The target is a bacterial DUF5678 domain-containing protein.

Target sequence: MNPAIMRKFDDKKFMWDGKIYETEQEAKEVIQGYKTKNFETGMVEEEGKYLLYTRRVVTEVVVEGPPPV

Starting nanobody, numbered sequentially along the chain: QGQLVESGGGLVQPGGSLRLSCADAGDLFSDYFTAWYRQAPGKERELVARISPFDIANYADFVKGRFTISRDNAKSTLYLQMNSLKPEDTAMYYCARLNGYPGGVDYWGQGTRVTVSA

Co-folded model of the target and the binder:
Amino acid sequence: MNPAIMRKFDDKKFMWDGKIYETEQEAKEVIQGYKTKNFETGMVEEEGKYLLYTRRVVTEVVVEGPPPV
Amino acid sequence: QGQLVESGGGLVQPGGSLRLSCADAGDLFSDYFTAWYRQAPGKERELVARISPFDIANYADFVKGRFTISRDNAKSTLYLQMNSLKPEDTAMYYCARLNGYPGGVDYWGQGTRVTVSA
Repeated sequence: MNPAIMRKFDDKKFMWDGKIYETEQEAKEVIQGYKTKNFETGMVEEEGKYLLYTRRVVTEVVVEGPPPV
Repeated sequence: QGQLVESGGGLVQPGGSLRLSCADAGDLFSDYFTAWYRQAPGKERELVARISPFDIANYADFVKGRFTISRDNAKSTLYLQMNSLKPEDTAMYYCARLNGYPGGVDYWGQGTRVTVSA
């Protein structure tokens, strides 16, 4: 398998994180890790394995109103 | 924005080794992809290696196992161990903090020169 370095999700460019995950559950656990580091992720299944594509959220409006209580 | 400061470049014979360092004065070093790029005179800057926030490394095809990217999060420092150097590796080497997009760089270092002379 030779994963693409870049893919688009919702017209945004995402970068392959560099790992081929054997199961969907393994990939989903890592997705949670990326969320804590302020990344969006996209998951792709190829040849029975899973790829994670990441994009750092730097310009998204993450605080639209008062902070939650 | 932060600052990246490269060091470790120099003159080396073919087959030799160098270790490049890149100190990141910015915060949140461990949360970013970081990378080494290089640029030879008259050529475009090209990716050499990158490393993910989870220490997953990827290399350009021309590296062919000769270089190793690594990092020390406690020191906020990125490394490139270069072995089996060839004259074609002669270039300015830049570290970069990536913004999470392909080709997207938050900021660059000033570069360190590597010269591999026959």

All structures and effects described here are predictions from a model, and none has been checked by experiment.

The first mutant has valine in place of Phe54, a binder residue in CDR2 that lies against Gly33, Tyr34 and Lys37 on a target helix. Predicted affinity is higher, and this mutant becomes the parent. Valine keeps the contacts with Gly33 and Tyr34, while the binder's Ser52 and Asn58 gain hydrogen bonds to the target's Tyr34 and Gly18 backbone, respectively. The smaller side chain probably lets the loop settle better, although binder Asp31 loses its salt bridge to Lys37.

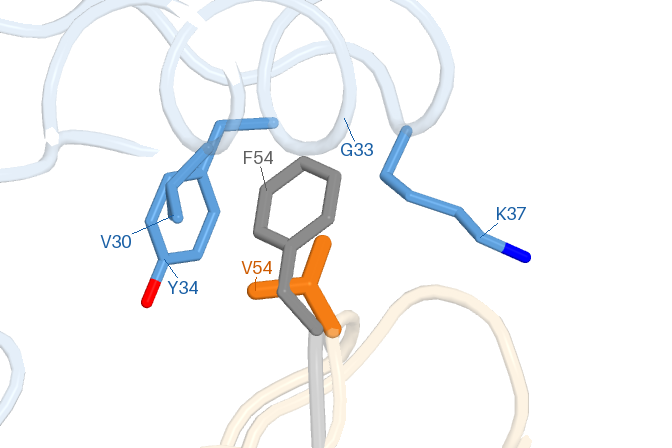
Valine (orange) in place of Phe54 (gray), with target residues Val30, Gly33, Tyr34 and Lys37 in blue. Here and below, any dashes link polar atoms that lie close in one sampled model; the discussion ignores those that don't recur across predictions.

Next comes tyrosine in place of Pro53, which rests on the target's Lys37 and Phe39. The mutant comes out behind in the prediction. The model cannot place it reliably, so we can only suppose that a large ring fits poorly or that the loop needs proline's rigidity.

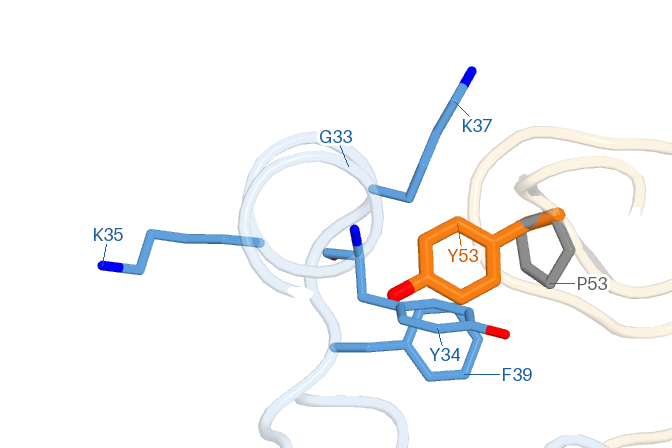
Tyrosine in place of Pro53, overlaid on the parent's pose near target Tyr34, Lys37 and Phe39.

In CDR1, glutamine in place of Phe33 removes a ring that touches the target's Asp17 and Phe39. The modelled interaction gets much weaker, and no dependable binding arrangement emerges. A flexible, polar amide is probably a poor substitute for aromatic packing here.

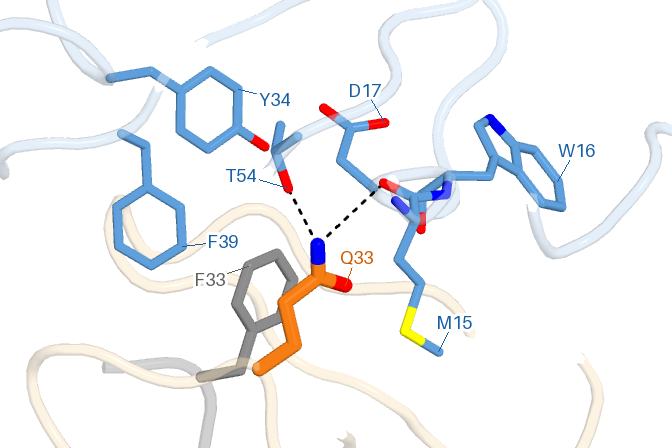
Glutamine in place of Phe33, with target Met15, Asp17 and Phe39.

In CDR3, consider tryptophan in place of Tyr101, which hydrogen-bonds to the target's Arg55. Predicted affinity is about the same, so the parent stays. Tryptophan lies against target Lys13 and Arg55, and this packing may offset the lost hydrogen bond.

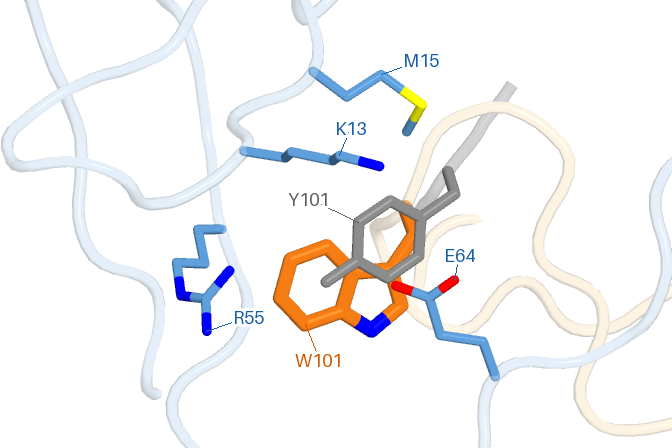
Tryptophan in place of Tyr101, with target Lys13, Met15 and Arg55.

Phenylalanine in place of Tyr107 alters a residue with no lasting target contact. The mutant comes out level with the parent and is set aside. Phenylalanine does not engage the target either, which suggests that the hydroxyl matters little. The salt bridge from binder Asp31 to target Lys37 returns without evident benefit.

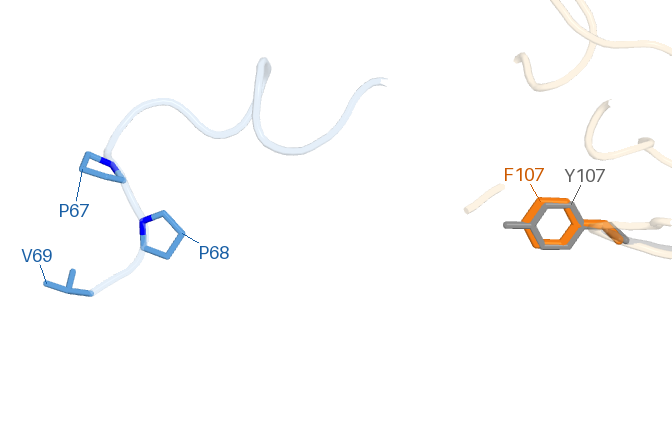
Phenylalanine in place of Tyr107, with target Pro67, Pro68 and Val69.

Serine in place of Asp106 removes a charge from the neighbouring position, also without a steady partner on the target. The modelled interaction is essentially as strong as before, and aspartate is retained. The binder shifts, bringing its Pro102 against target Lys13 and restoring the Asp31 salt bridge, but serine itself finds no partner.

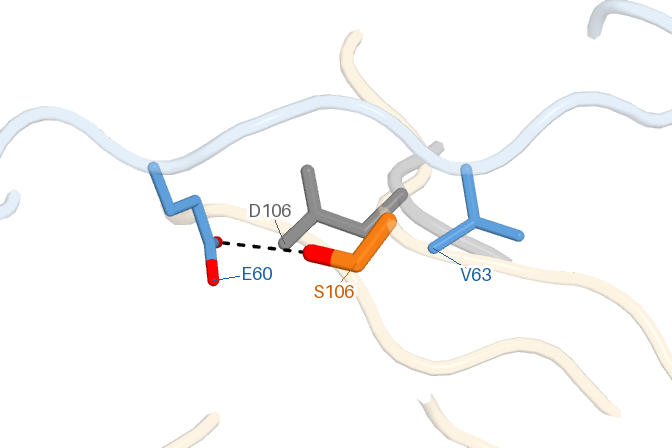
Serine in place of Asp106, with the parent overlaid on the new pose and target Glu60 and Val63 shown.

The next mutation is glycine in place of Ser30, which makes a backbone hydrogen bond to the target's Lys37. Predicted affinity hardly moves, and the parent is unchanged. Glycine loses that contact while binder Asp31 regains its bridge to Lys37, so one interaction may stand in for the other.

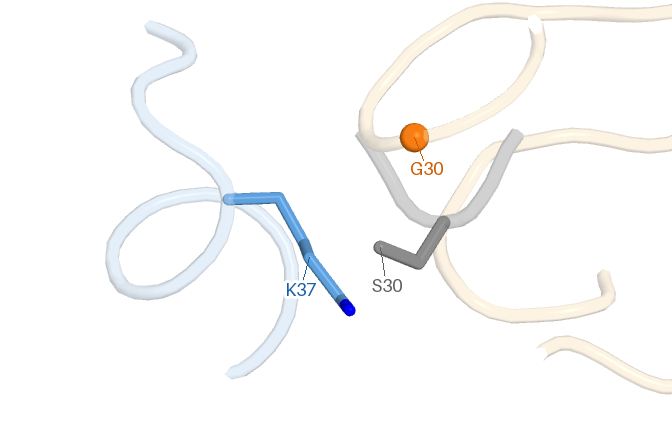
Glycine in place of Ser30, with target Lys37.

Leucine in place of Arg50 changes a side chain that hydrogen-bonds to the backbone of the target's Trp16. This mutant is expected to be a weaker binder. Leucine only grazes target Met15, and binder Asn58 loses its bond to target Gly18. Losing two bonds to the target's backbone apparently outweighs the gains, a restored Asp31 salt bridge and contact between binder Pro53 and target Tyr34.

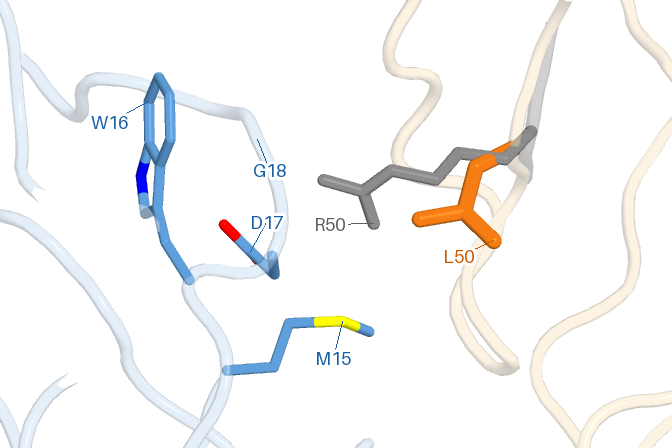
Leucine in place of Arg50, with target Met15, Trp16, Asp17 and Gly18.

Now take proline in place of Ala57, which has no consistent contact with the target. The mutant comes out ahead in the prediction and becomes the parent, carrying Val54 with it. Proline just brushes target Gly18, and the Asp31 salt bridge returns, as it does in mutants that gain nothing. Contacts therefore explain little; proline may instead stiffen CDR2 in a suitable shape.

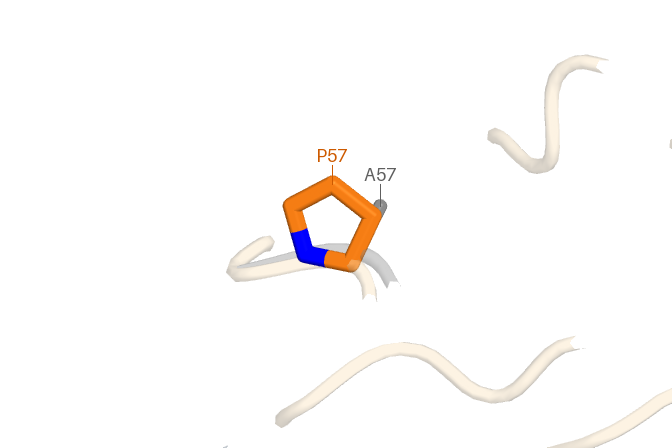
Proline in place of Ala57, with no target residue near enough to draw.

Lysine in place of Tyr32 replaces a residue that both lies against the target's Arg56 and hydrogen-bonds to it. Predicted affinity is lower. Lysine still touches Arg56, but it brings two positive charges together, and repulsion is the likely cost.

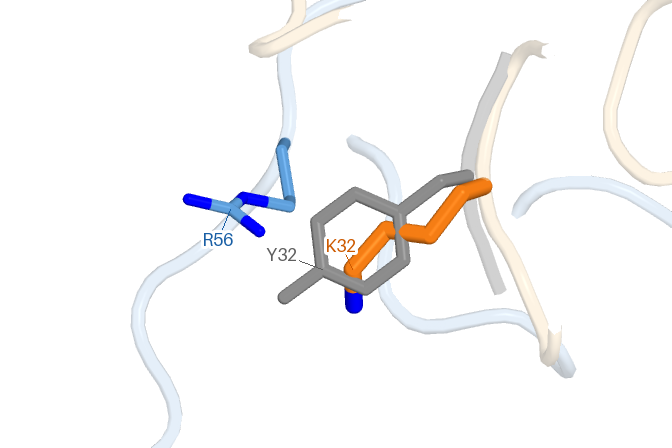
Lysine in place of Tyr32, with target Arg56.

Glutamine in place of Asn58 lengthens a side chain that touches the target's Gly18 and bonds to its backbone. The modelled interaction gets weaker. Glutamine contacts target Trp16 and Gly18, and binder Arg50 meets target Met15, but the hydrogen bond is gone. The extra methylene probably carries the amide out of position.

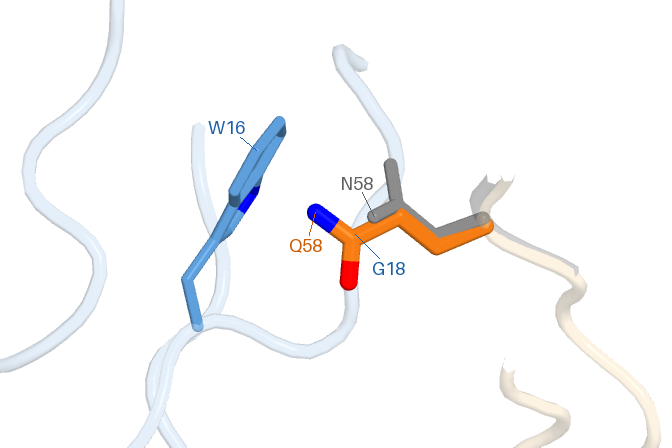
Glutamine in place of Asn58, with target Trp16 and Gly18.

Tryptophan in place of Val54 revisits the position facing the target's Gly33 and Tyr34. This mutant falls far behind in the prediction, and its placement on the target is uncertain. Valine also outperforms phenylalanine, so the helix surface seems to leave little room for a bulky ring.

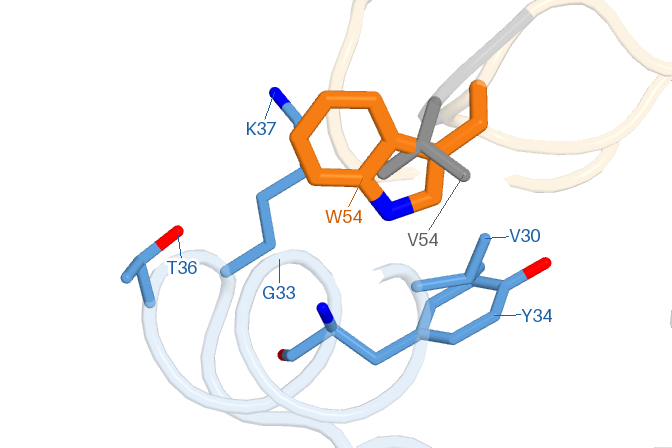
Tryptophan in place of Val54, with target Val30, Gly33, Tyr34 and Lys37.

Phenylalanine in place of Tyr32 takes the hydroxyl off the ring beside the target's Arg56. Predicted affinity stays about level, and the parent keeps tyrosine. The hydrogen bond disappears while the packing remains. Read alongside the lysine mutant, this suggests that an uncharged ring matters more than the bond.

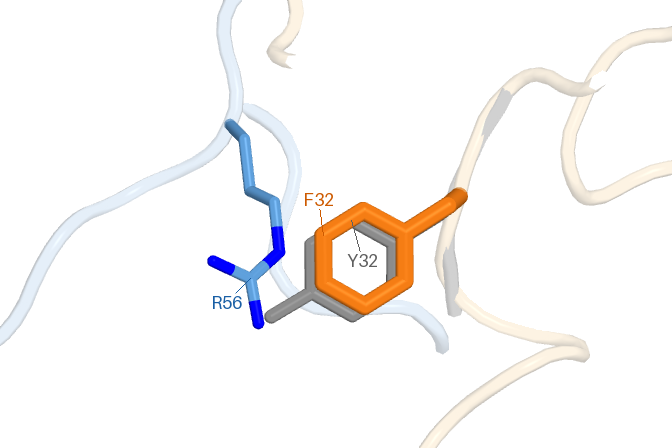
Phenylalanine in place of Tyr32, with target Arg56.

Asparagine in place of Asp31 neutralizes a residue with a salt bridge to the target's Lys37 and a backbone hydrogen bond to its Arg56. The mutant is expected to bind about as well as the parent and is not carried forward. Asparagine only skims target Lys37, Phe39 and Arg56, and binder Tyr32 loses its hydrogen bond. These polar contacts seem to contribute little, perhaps because water competes for them.

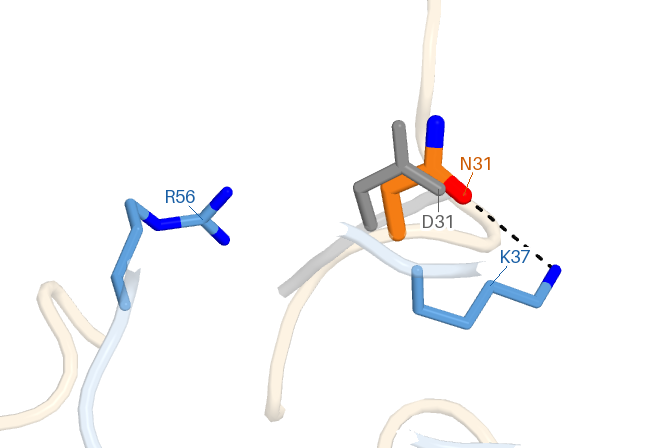
Asparagine in place of Asp31, with target Lys37 and Arg56.

Aspartate in place of Gly100 adds a side chain where CDR3 lightly touches the target's Met15. The modelled interaction gets stronger, and this mutant is the new parent. Aspartate lies against target Arg56 and forms a salt bridge with it, while binder Pro102 gains contact with Met15. The charge pairing probably more than repays the contacts lost by the binder's Tyr32, Phe33 and Pro53.

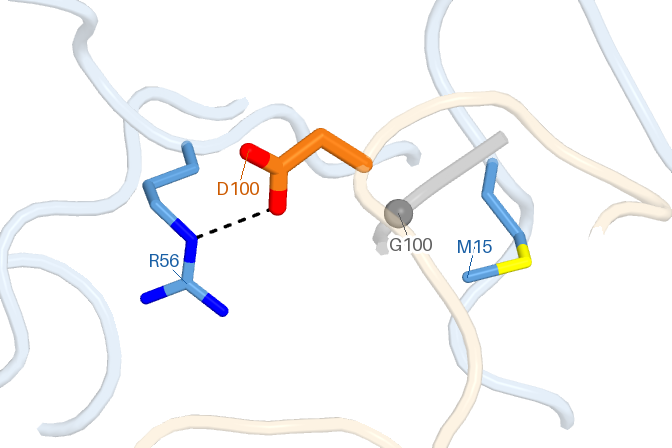
Aspartate in place of Gly100, with target Met15 and Arg56.

Glutamate in place of Ser52 changes a small residue that touches and hydrogen-bonds to the target's Tyr34. Predicted affinity is much lower, and the model gives no trustworthy arrangement of the complex. A long, charged side chain may simply not fit where serine sits.

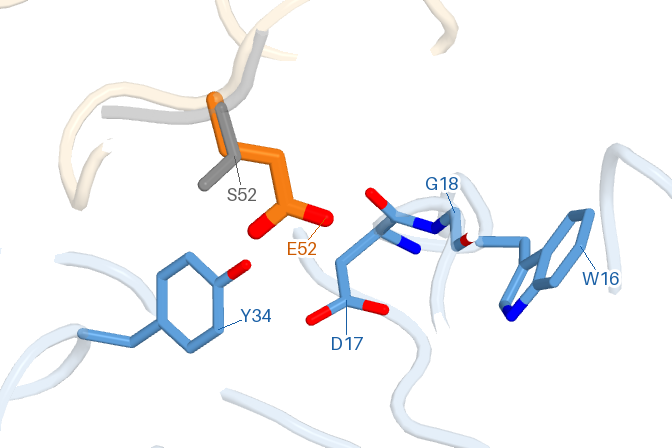
Glutamate in place of Ser52, overlaid on the parent's pose near target Trp16, Asp17, Gly18 and Tyr34.

The best design overall combines valine in place of Phe54, proline in place of Ala57 and aspartate in place of Gly100. It is expected to be a much stronger binder than the starting nanobody, though confidence in its modelled interface is moderate.

Final sequence: QGQLVESGGGLVQPGGSLRLSCADAGDLFSDYFTAWYRQAPGKERELVARISPVDIPNYADFVKGRFTISRDNAKSTLYLQMNSLKPEDTAMYYCARLNDYPGGVDYWGQGTRVTVSA

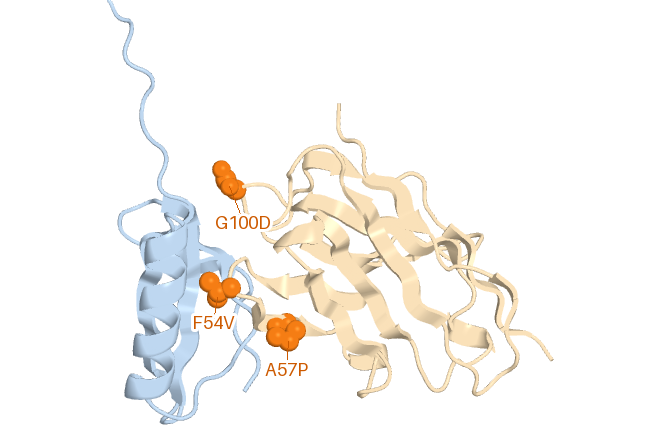
The final complex, with the target in pale blue, the binder in pale orange and the side chains that differ from the start as orange spheres.

Against this target, the predictions favor compact CDR2 residues facing the target's Gly33, Tyr34 and Phe39: serine at binder position 52, proline at 53 and valine at 54. They also favor proline at 57, possibly for loop shape, and the binder's Arg50 and Asn58 for hydrogen bonds to the target backbone at Trp16 and Gly18. Binder Phe33 and Pro102 supply nonpolar packing around target Met15, while target Arg56 is best met by aspartate at 100 and an uncharged aromatic ring at 32.

The substitutions tried at binder positions 30, 31, 101, 106 and 107 make little predicted difference. The changes to avoid, according to the model, are large rings at 53 or 54, a long charged residue at 52, a polar replacement for Phe33, a positive charge beside target Arg56, and side chains at 50 or 58 that give up the bonds to the target's backbone.